User: The target is a DUF6514 family protein from Eubacteriales.

Target sequence: MLFNKVYVGEAVENTLQIQYFVIQRENFYGIGLEEATERGILCDYEYFTEEQEEALEVAKMLQQGSVTLTSMTEILDDYIQ

Starting minibinder: SEVRVWPLKGLSDEEIRRRLREAELYLKDRGLPPKLAADSLEDIFIAIKEGIEAVRFKVRWRGKKYTVALTEDRNLVVEVN

Computed backbone of the complex, before any changes:
């Protein structure tokens, strides 16, 4: 992938491992979730800020809440507005 | 919102790249920064070559949301809203 990815943490939800990242492409920062499933790897990446500290804060919040790919967009919609 | 879909299943690498270029131009025409558009579509091509099951890139920029996704059934989906 042509972007920078910094590991923040992980969670296990229903035996599925989810990894959380801060992502960066130039001055755009955001978060990434990578979920290993029985069918394969699902990836979801979202750039929403130019501030690395904000991206890190959100990534930690998602990790602490064990947020999955299915709920990520709804949570970010409420947070970012 | 505006949604465009380009089927990629069964296409050669050259045909896939032509459709990725069309999607890149579509995103740039709608205000996505050029580098972000180009790199996101190149990452779609990388995801195809690596056999990733599905991947989604979202960008929130100047009051718009841009989505670029490769689906499990090998469709390229672009959404702007």
């Amino acid at each position: 992938m042509l972007f920078n990815k910094v590991y923040v943490g992980e969670a296990v939800e229903n035996t599925l491992q989810i990894q959380y990242f801060v992502i960066q492409r130039e001055n755009f920062y955001g978060i990434g979730l990578e979920e290993a499933t029985e069918r394969g790897i699902l990836c979801d990446y979202e750039y929403f800020t130019e501030e690395q500290e904000e991206a890190l804060e959100v990534a930690k919040m998602l990790q602490q809440g064990s947020v999955t790919l299915t709920s990520m967009t709804e949570i970010l919609d409420d947070y970012i507005q | 919102s505006e949604v465009r879909v380009w089927p990629l299943k069964g296409l050669s690498d050259e045909e896939i790249r032509r459709r990725l270029r069309e999607a890149e131009l579509y995103l740039k025409d709608r205000g996505l920064p050029p580098k972000l558009a180009a790199d996101s579509l190149e990452d779609i091509f990388i995801a195809i070559k690596e056999g990733i099951e599905a991947v989604r890139f979202k960008v929130r920029w100047r009051g718009k949301k841009y989505t670029v996704a490769l689906t499990e059934d090998r469709n390229l989906v672009v959404e702007v809203n």

Reply: All structures and effects described here are a model's predictions, plausible but not measured.

User: Would Glu42Asn/Val59Trp/Glu72Tyr hurt how this binder sticks to the target?

Reply: Yes, it's predicted to hurt, so the starting design remains the baseline. The binder's helical position 42 nearly loses target Leu2, while Trp59 meets target Tyr47 as valine does. Loop position 72 trades a salt bridge to target Arg39 for packing against Arg39 and Leu42. No single substitution can be blamed.

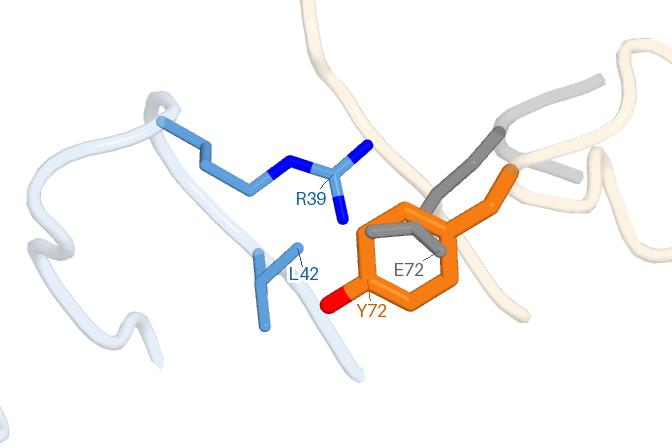
Glu72Tyr beside target Arg39 and Leu42, with the old side chain gray, the new one orange and target residues blue. These views use one predicted model apiece and draw its polar contacts as dashes; only those that persist from model to model count as bonds in the text.

User: Does Val55Tyr favour binding or disfavour it?

Reply: Disfavours it, in the model. This binder strand position keeps target Cys43 and Tyr45 and adds Met1, but binder Phe57 loses target Met1 and Phe3. The added ring may crowd its neighbour, and valine stays.

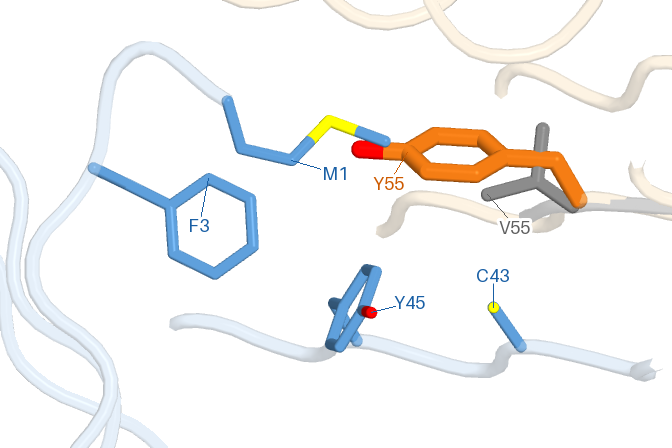
Val55Tyr among target Met1, Phe3, Cys43 and Tyr45.

User: How would you characterise the impact of Leu36Phe on the bound state?

Reply: The bound state is predicted to be stabilised, and this mutant becomes the baseline. From the binder's second helix, leucine rests against target Arg25 and Phe28. Phenylalanine also reaches Tyr47, suggesting that a broad ring better fills this partly aromatic patch.

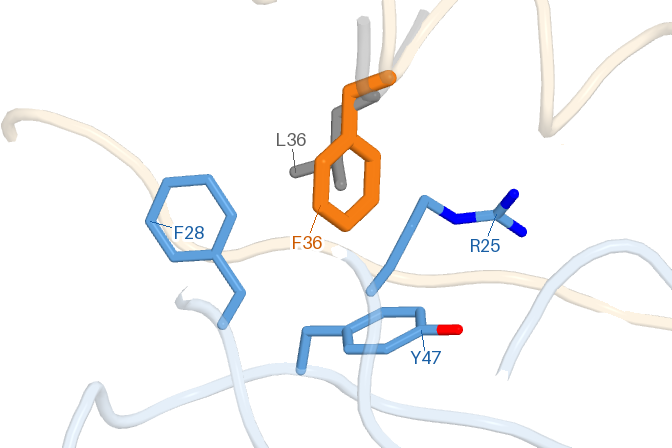
Leu36Phe with target Arg25, Phe28 and Tyr47.

User: How would binding shift if the binder took on Lys65Met?

Reply: It would probably not shift, so lysine stays. Uncharged methionine removes the salt bridge from the binder's third strand to target Asp77, a pairing that appears dispensable.

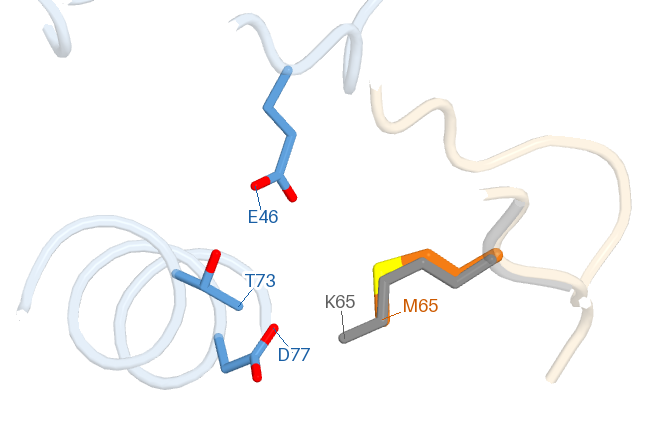
Lys65Met near target Glu46, Thr73 and Asp77.

User: Does Asp43Tyr compromise binding relative to the baseline?

Reply: Yes, it's expected to, and aspartate is retained. From the binder's second helix, Asp43 forms a salt bridge with target Arg25 and a hydrogen bond to the Leu2 backbone. Tyrosine loses both, along with the Met1 contact, and its new hydrogen bond to target Tyr45 apparently cannot compensate.

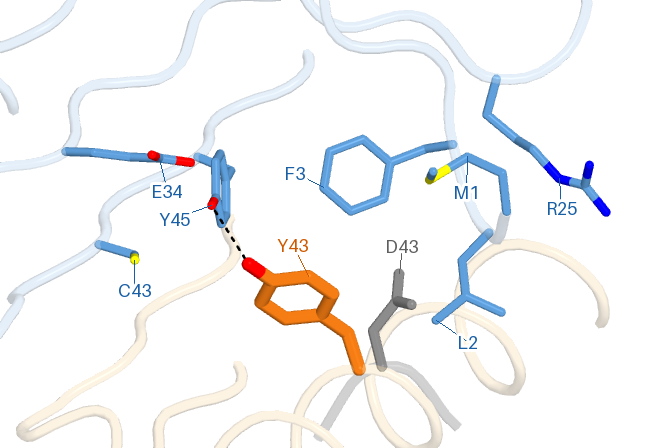
Asp43Tyr among target Met1, Leu2, Phe3, Arg25 and Tyr45.

User: Would Arg60His hurt the binder's hold?

Reply: No, likely no real effect, so arginine stays. This strand position gives up salt bridges to target Glu46 and Asp77. Histidine hydrogen-bonds to Glu46 and keeps the packing against target Phe48 and Ile80, which may suffice.

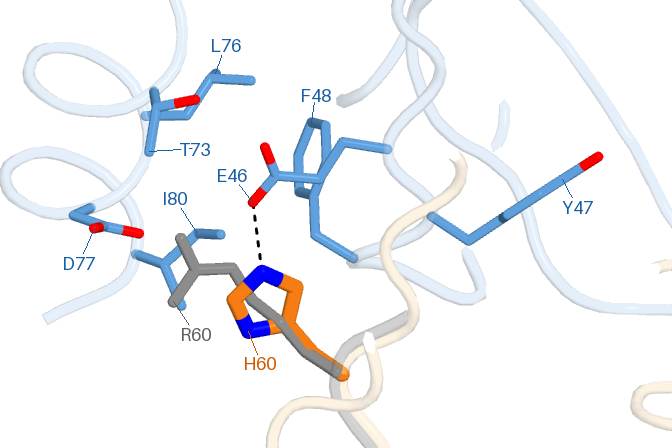
Arg60His with target Glu46, Phe48, Asp77 and Ile80.

User: Does Glu53Tyr favour binding or disfavour it?

Reply: Neither, the prediction suggests, and the baseline stands. In this binder loop, either residue lies against target Arg39, Gly40 and Leu42 and pairs its backbone with Ile41. The ring finds no new partner.

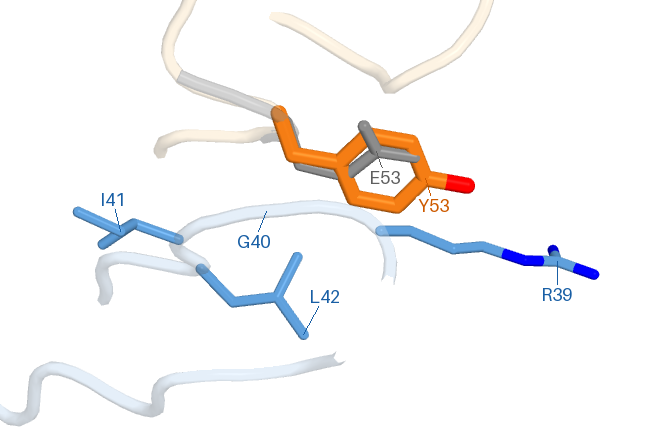
Glu53Tyr alongside target Arg39, Gly40, Ile41 and Leu42.

User: What impact does Glu53Leu/Arg56Thr/Lys58Arg have on the bound state?

Reply: The modelled bound state is stabilised, and all three substitutions join the baseline. Binder Leu53 preserves the loop contacts. Along the strand, Thr56 gives up a salt bridge to target Asp44 but keeps its backbone bonds, while Arg58 picks up that bridge and adds packing against target Thr73. Asp44 may be better served from position 58, though no substitution is isolated here.

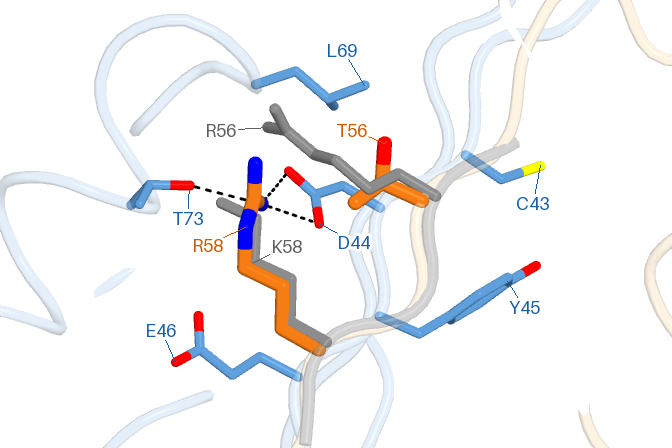
Lys58Arg and Arg56Thr near target Asp44, Tyr45, Glu46 and Thr73.

User: How would binding shift with Ser40Leu/Leu53Ile/Lys65Arg?

Reply: It would probably stay level, so none is kept. Helical position 40 only grazes target Arg25 either way. Binder Ile53 adds packing against target Ile41, and Arg65 turns a faint contact with target Asp77 into a salt bridge, without evident net benefit.

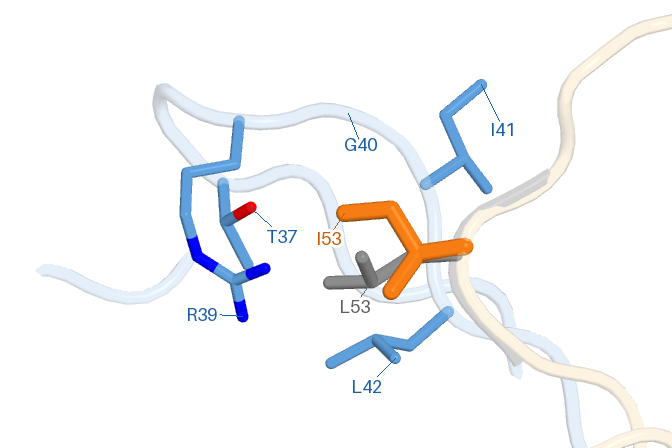
Leu53Ile beside target Thr37, Arg39, Ile41 and Leu42.

User: Does Tyr26Phe compromise binding?

Reply: No, it's predicted to match the baseline, which stands. The lost hydroxyl is on the binder's first helix, where neither residue has a lasting contact with the target.

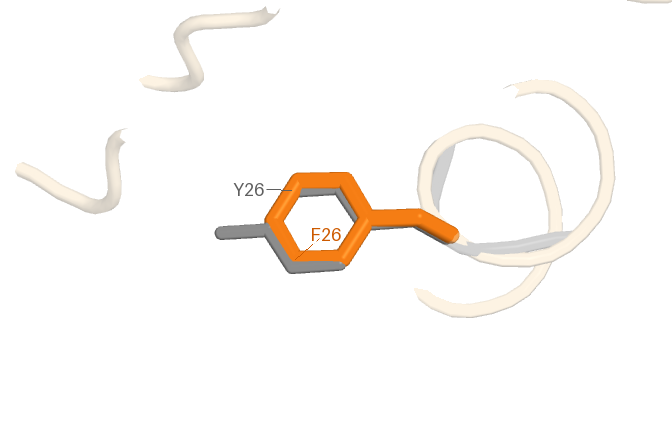
Tyr26Phe, with no target residue close enough to draw.

User: Would Phe36Asp/Ala47Tyr/Thr56Tyr hurt how the binder sticks?

Reply: Yes, it's predicted to hurt badly, and the mutant is dropped. The binder shifts position: Asp36 loses target Arg25, Phe28 and Tyr47, and Tyr56 loses the backbone bonds to target Cys43 and Tyr45. The binder's own new Tyr47 does reach target Tyr45. Both helix packing and strand pairing suffer, but the causes cannot be separated.

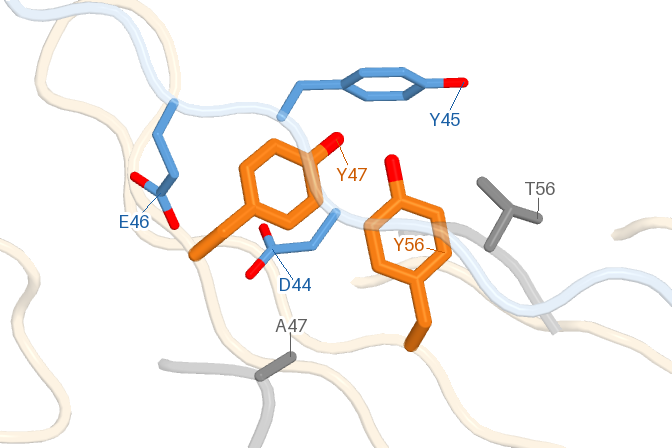
Thr56Tyr and Ala47Tyr near target Asp44, Tyr45 and Glu46, with the old binder laid onto the new pose.

User: Does Phe36Glu favour binding or disfavour it?

Reply: Strongly disfavours it, by prediction, so phenylalanine stays. The mutant cannot be placed reliably on the target, leaving its contacts unknown. Plausibly, a carboxylate cannot replace a ring against target Phe28 and Tyr47, even with positive Arg25 nearby.

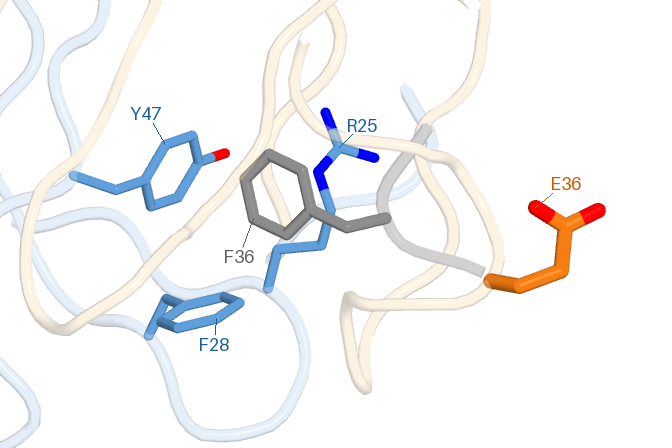
Phe36Glu laid onto the earlier pose, beside target Arg25, Phe28 and Tyr47.

User: How would you characterise the impact of Phe57Ile?

Reply: The bound state is expected to be stabilised, making this the new baseline. This strand position exchanges target Phe3 and Tyr45 for Tyr47, while binder Arg60 gains packing against target Leu76 and Asp77. Smaller, beta-branched isoleucine suits strands and may let this one settle better.

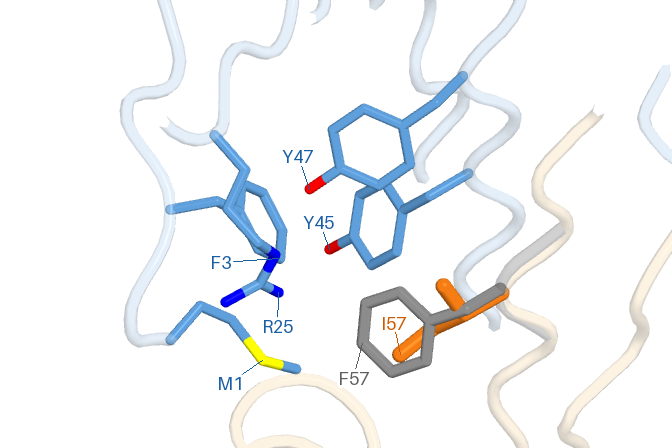
Phe57Ile among target Phe3, Tyr45 and Tyr47.

User: How would binding shift if the binder took on Val59Trp alone?

Reply: It would probably not shift, and valine remains. Tryptophan keeps target Phe28 and Tyr47 and adds Arg25, but binder Phe36 loses Arg25 and Tyr47. The two large side chains seem to compete for one patch.

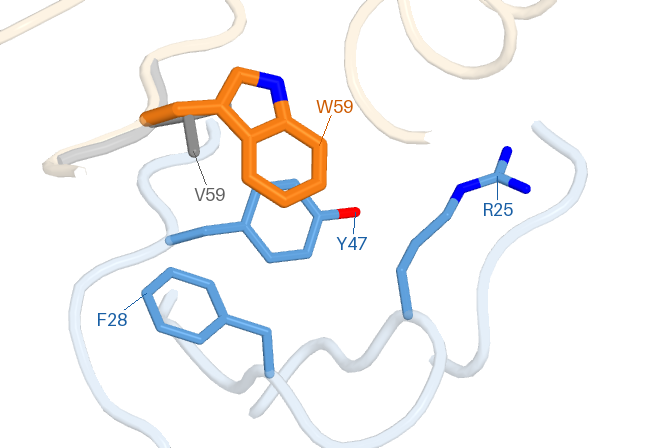
Val59Trp with target Arg25, Phe28 and Tyr47.

User: Does Ser40Leu/Thr56Val/Ala69Glu compromise binding?

Reply: No, computed binding matches the baseline, which is unchanged. Binder Leu40 brushes target Tyr47 instead of Arg25, and position 69, on the third strand, still has no stable partner. Val56 keeps the backbone bonds to target Cys43 and Tyr45, so threonine's hydroxyl looks unnecessary.

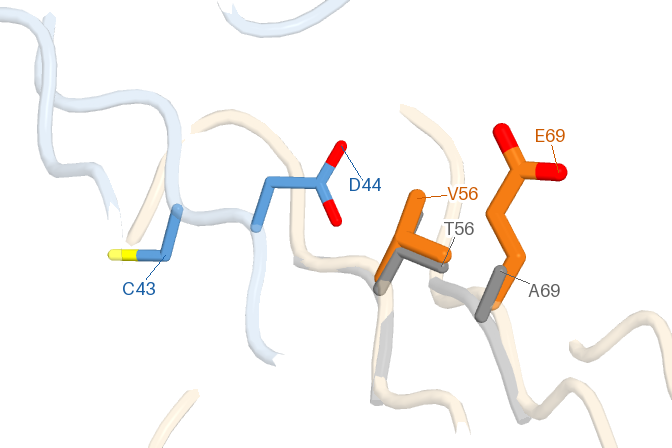
Thr56Val and Ala69Glu, with target Cys43 and Asp44.

User: Would Leu53Gln hurt binding?

Reply: No, likely no real effect, so leucine stays. Glutamine keeps the loop contacts and adds hydrogen bonds to target Thr37 and the Gly40 backbone. These may only repay the cost of shedding water.

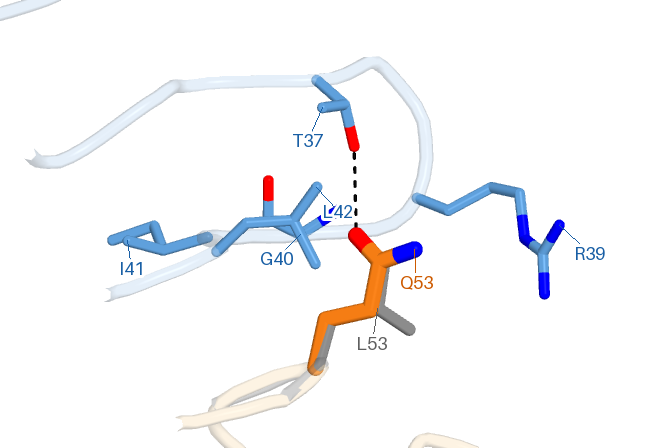
Leu53Gln beside target Thr37, Arg39, Gly40 and Leu42.

User: On the present baseline, does Val55Tyr favour binding or disfavour it?

Reply: Neither, it seems from the model, and valine is kept. Tyrosine again adds target Met1 to Cys43 and Tyr45, while binder Ile46 moves from target Leu2 to Met1. The earlier penalty may be absent because binder Phe57 is no longer there to crowd, although other positions also differ.

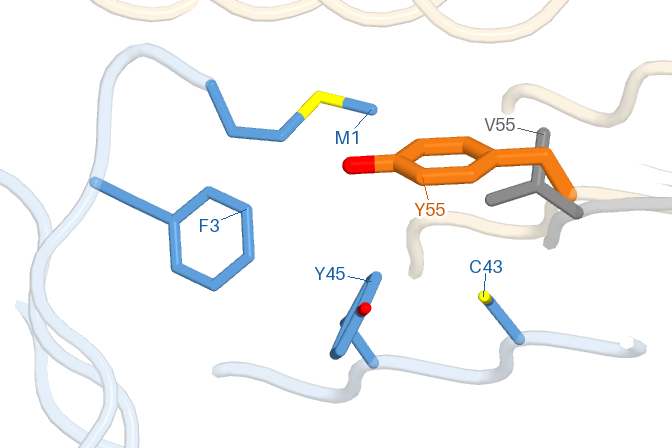
Val55Tyr with target Met1, Phe3, Cys43 and Tyr45.

User: What does Ile46Trp do to the bound state?

Reply: The bound state is predicted to be about as stable, so isoleucine stays. This helix position loses target Leu2, while binder Ile52 gains target Ile41. The lost contact may be minor or compensated.

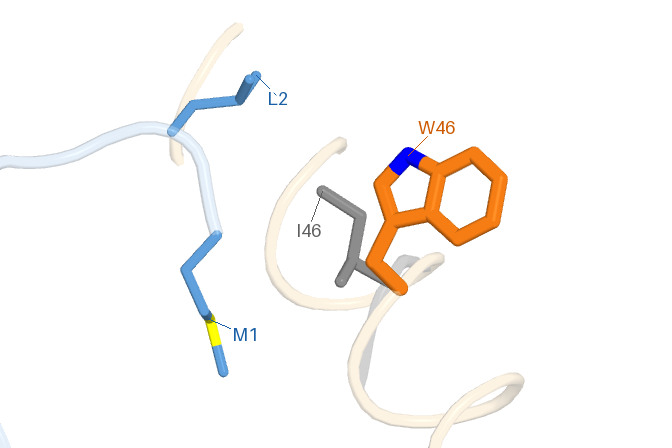
Ile46Trp near target Met1 and Leu2.

User: Which design comes out best overall?

Reply: The Leu36Phe/Glu53Leu/Arg56Thr/Phe57Ile/Lys58Arg mutant, predicted to bind far better than the start.

Its sequence: SEVRVWPLKGLSDEEIRRRLREAELYLKDRGLPPKFAADSLEDIFIAIKEGILAVTIRVRWRGKKYTVALTEDRNLVVEVN

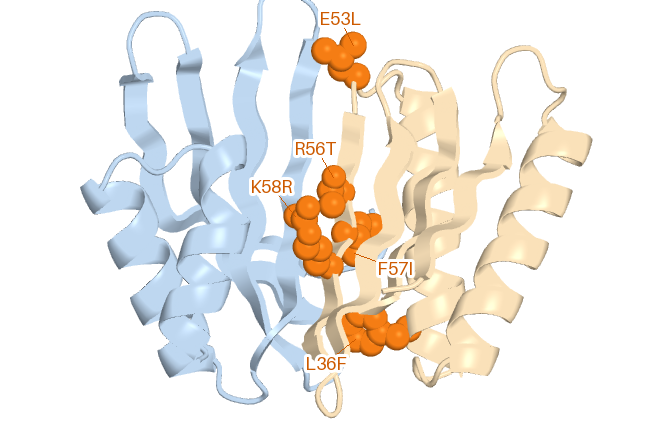
The final complex, with the target pale blue, the binder pale orange and side chains that differ from the start as orange spheres.

User: What does this target want from a binder?

Reply: The predictions favour a strand and a helix working together. Binder residues 53 to 60 pair through their backbone with the target strand from Ile41 to Tyr47. Compact, branched side chains suit positions 55, 57 and 59: isoleucine beats phenylalanine at 57, and large rings at 55 or 59 gain nothing or do harm. Arg58, facing target Asp44 and Thr73, is favoured in combination with Leu53 and Thr56.

On the binder's helix, the predictions favour phenylalanine at 36, against target Arg25, Phe28 and Tyr47, and aspartate at 43, linking target Arg25 and the Leu2 backbone. Binder position 53 accepts varied side chains, and the salt bridges from 60 or 65 appear individually expendable.

The changes to avoid are tyrosine at 43, probably anything that disrupts the strand pairing, and above all an acidic residue at 36.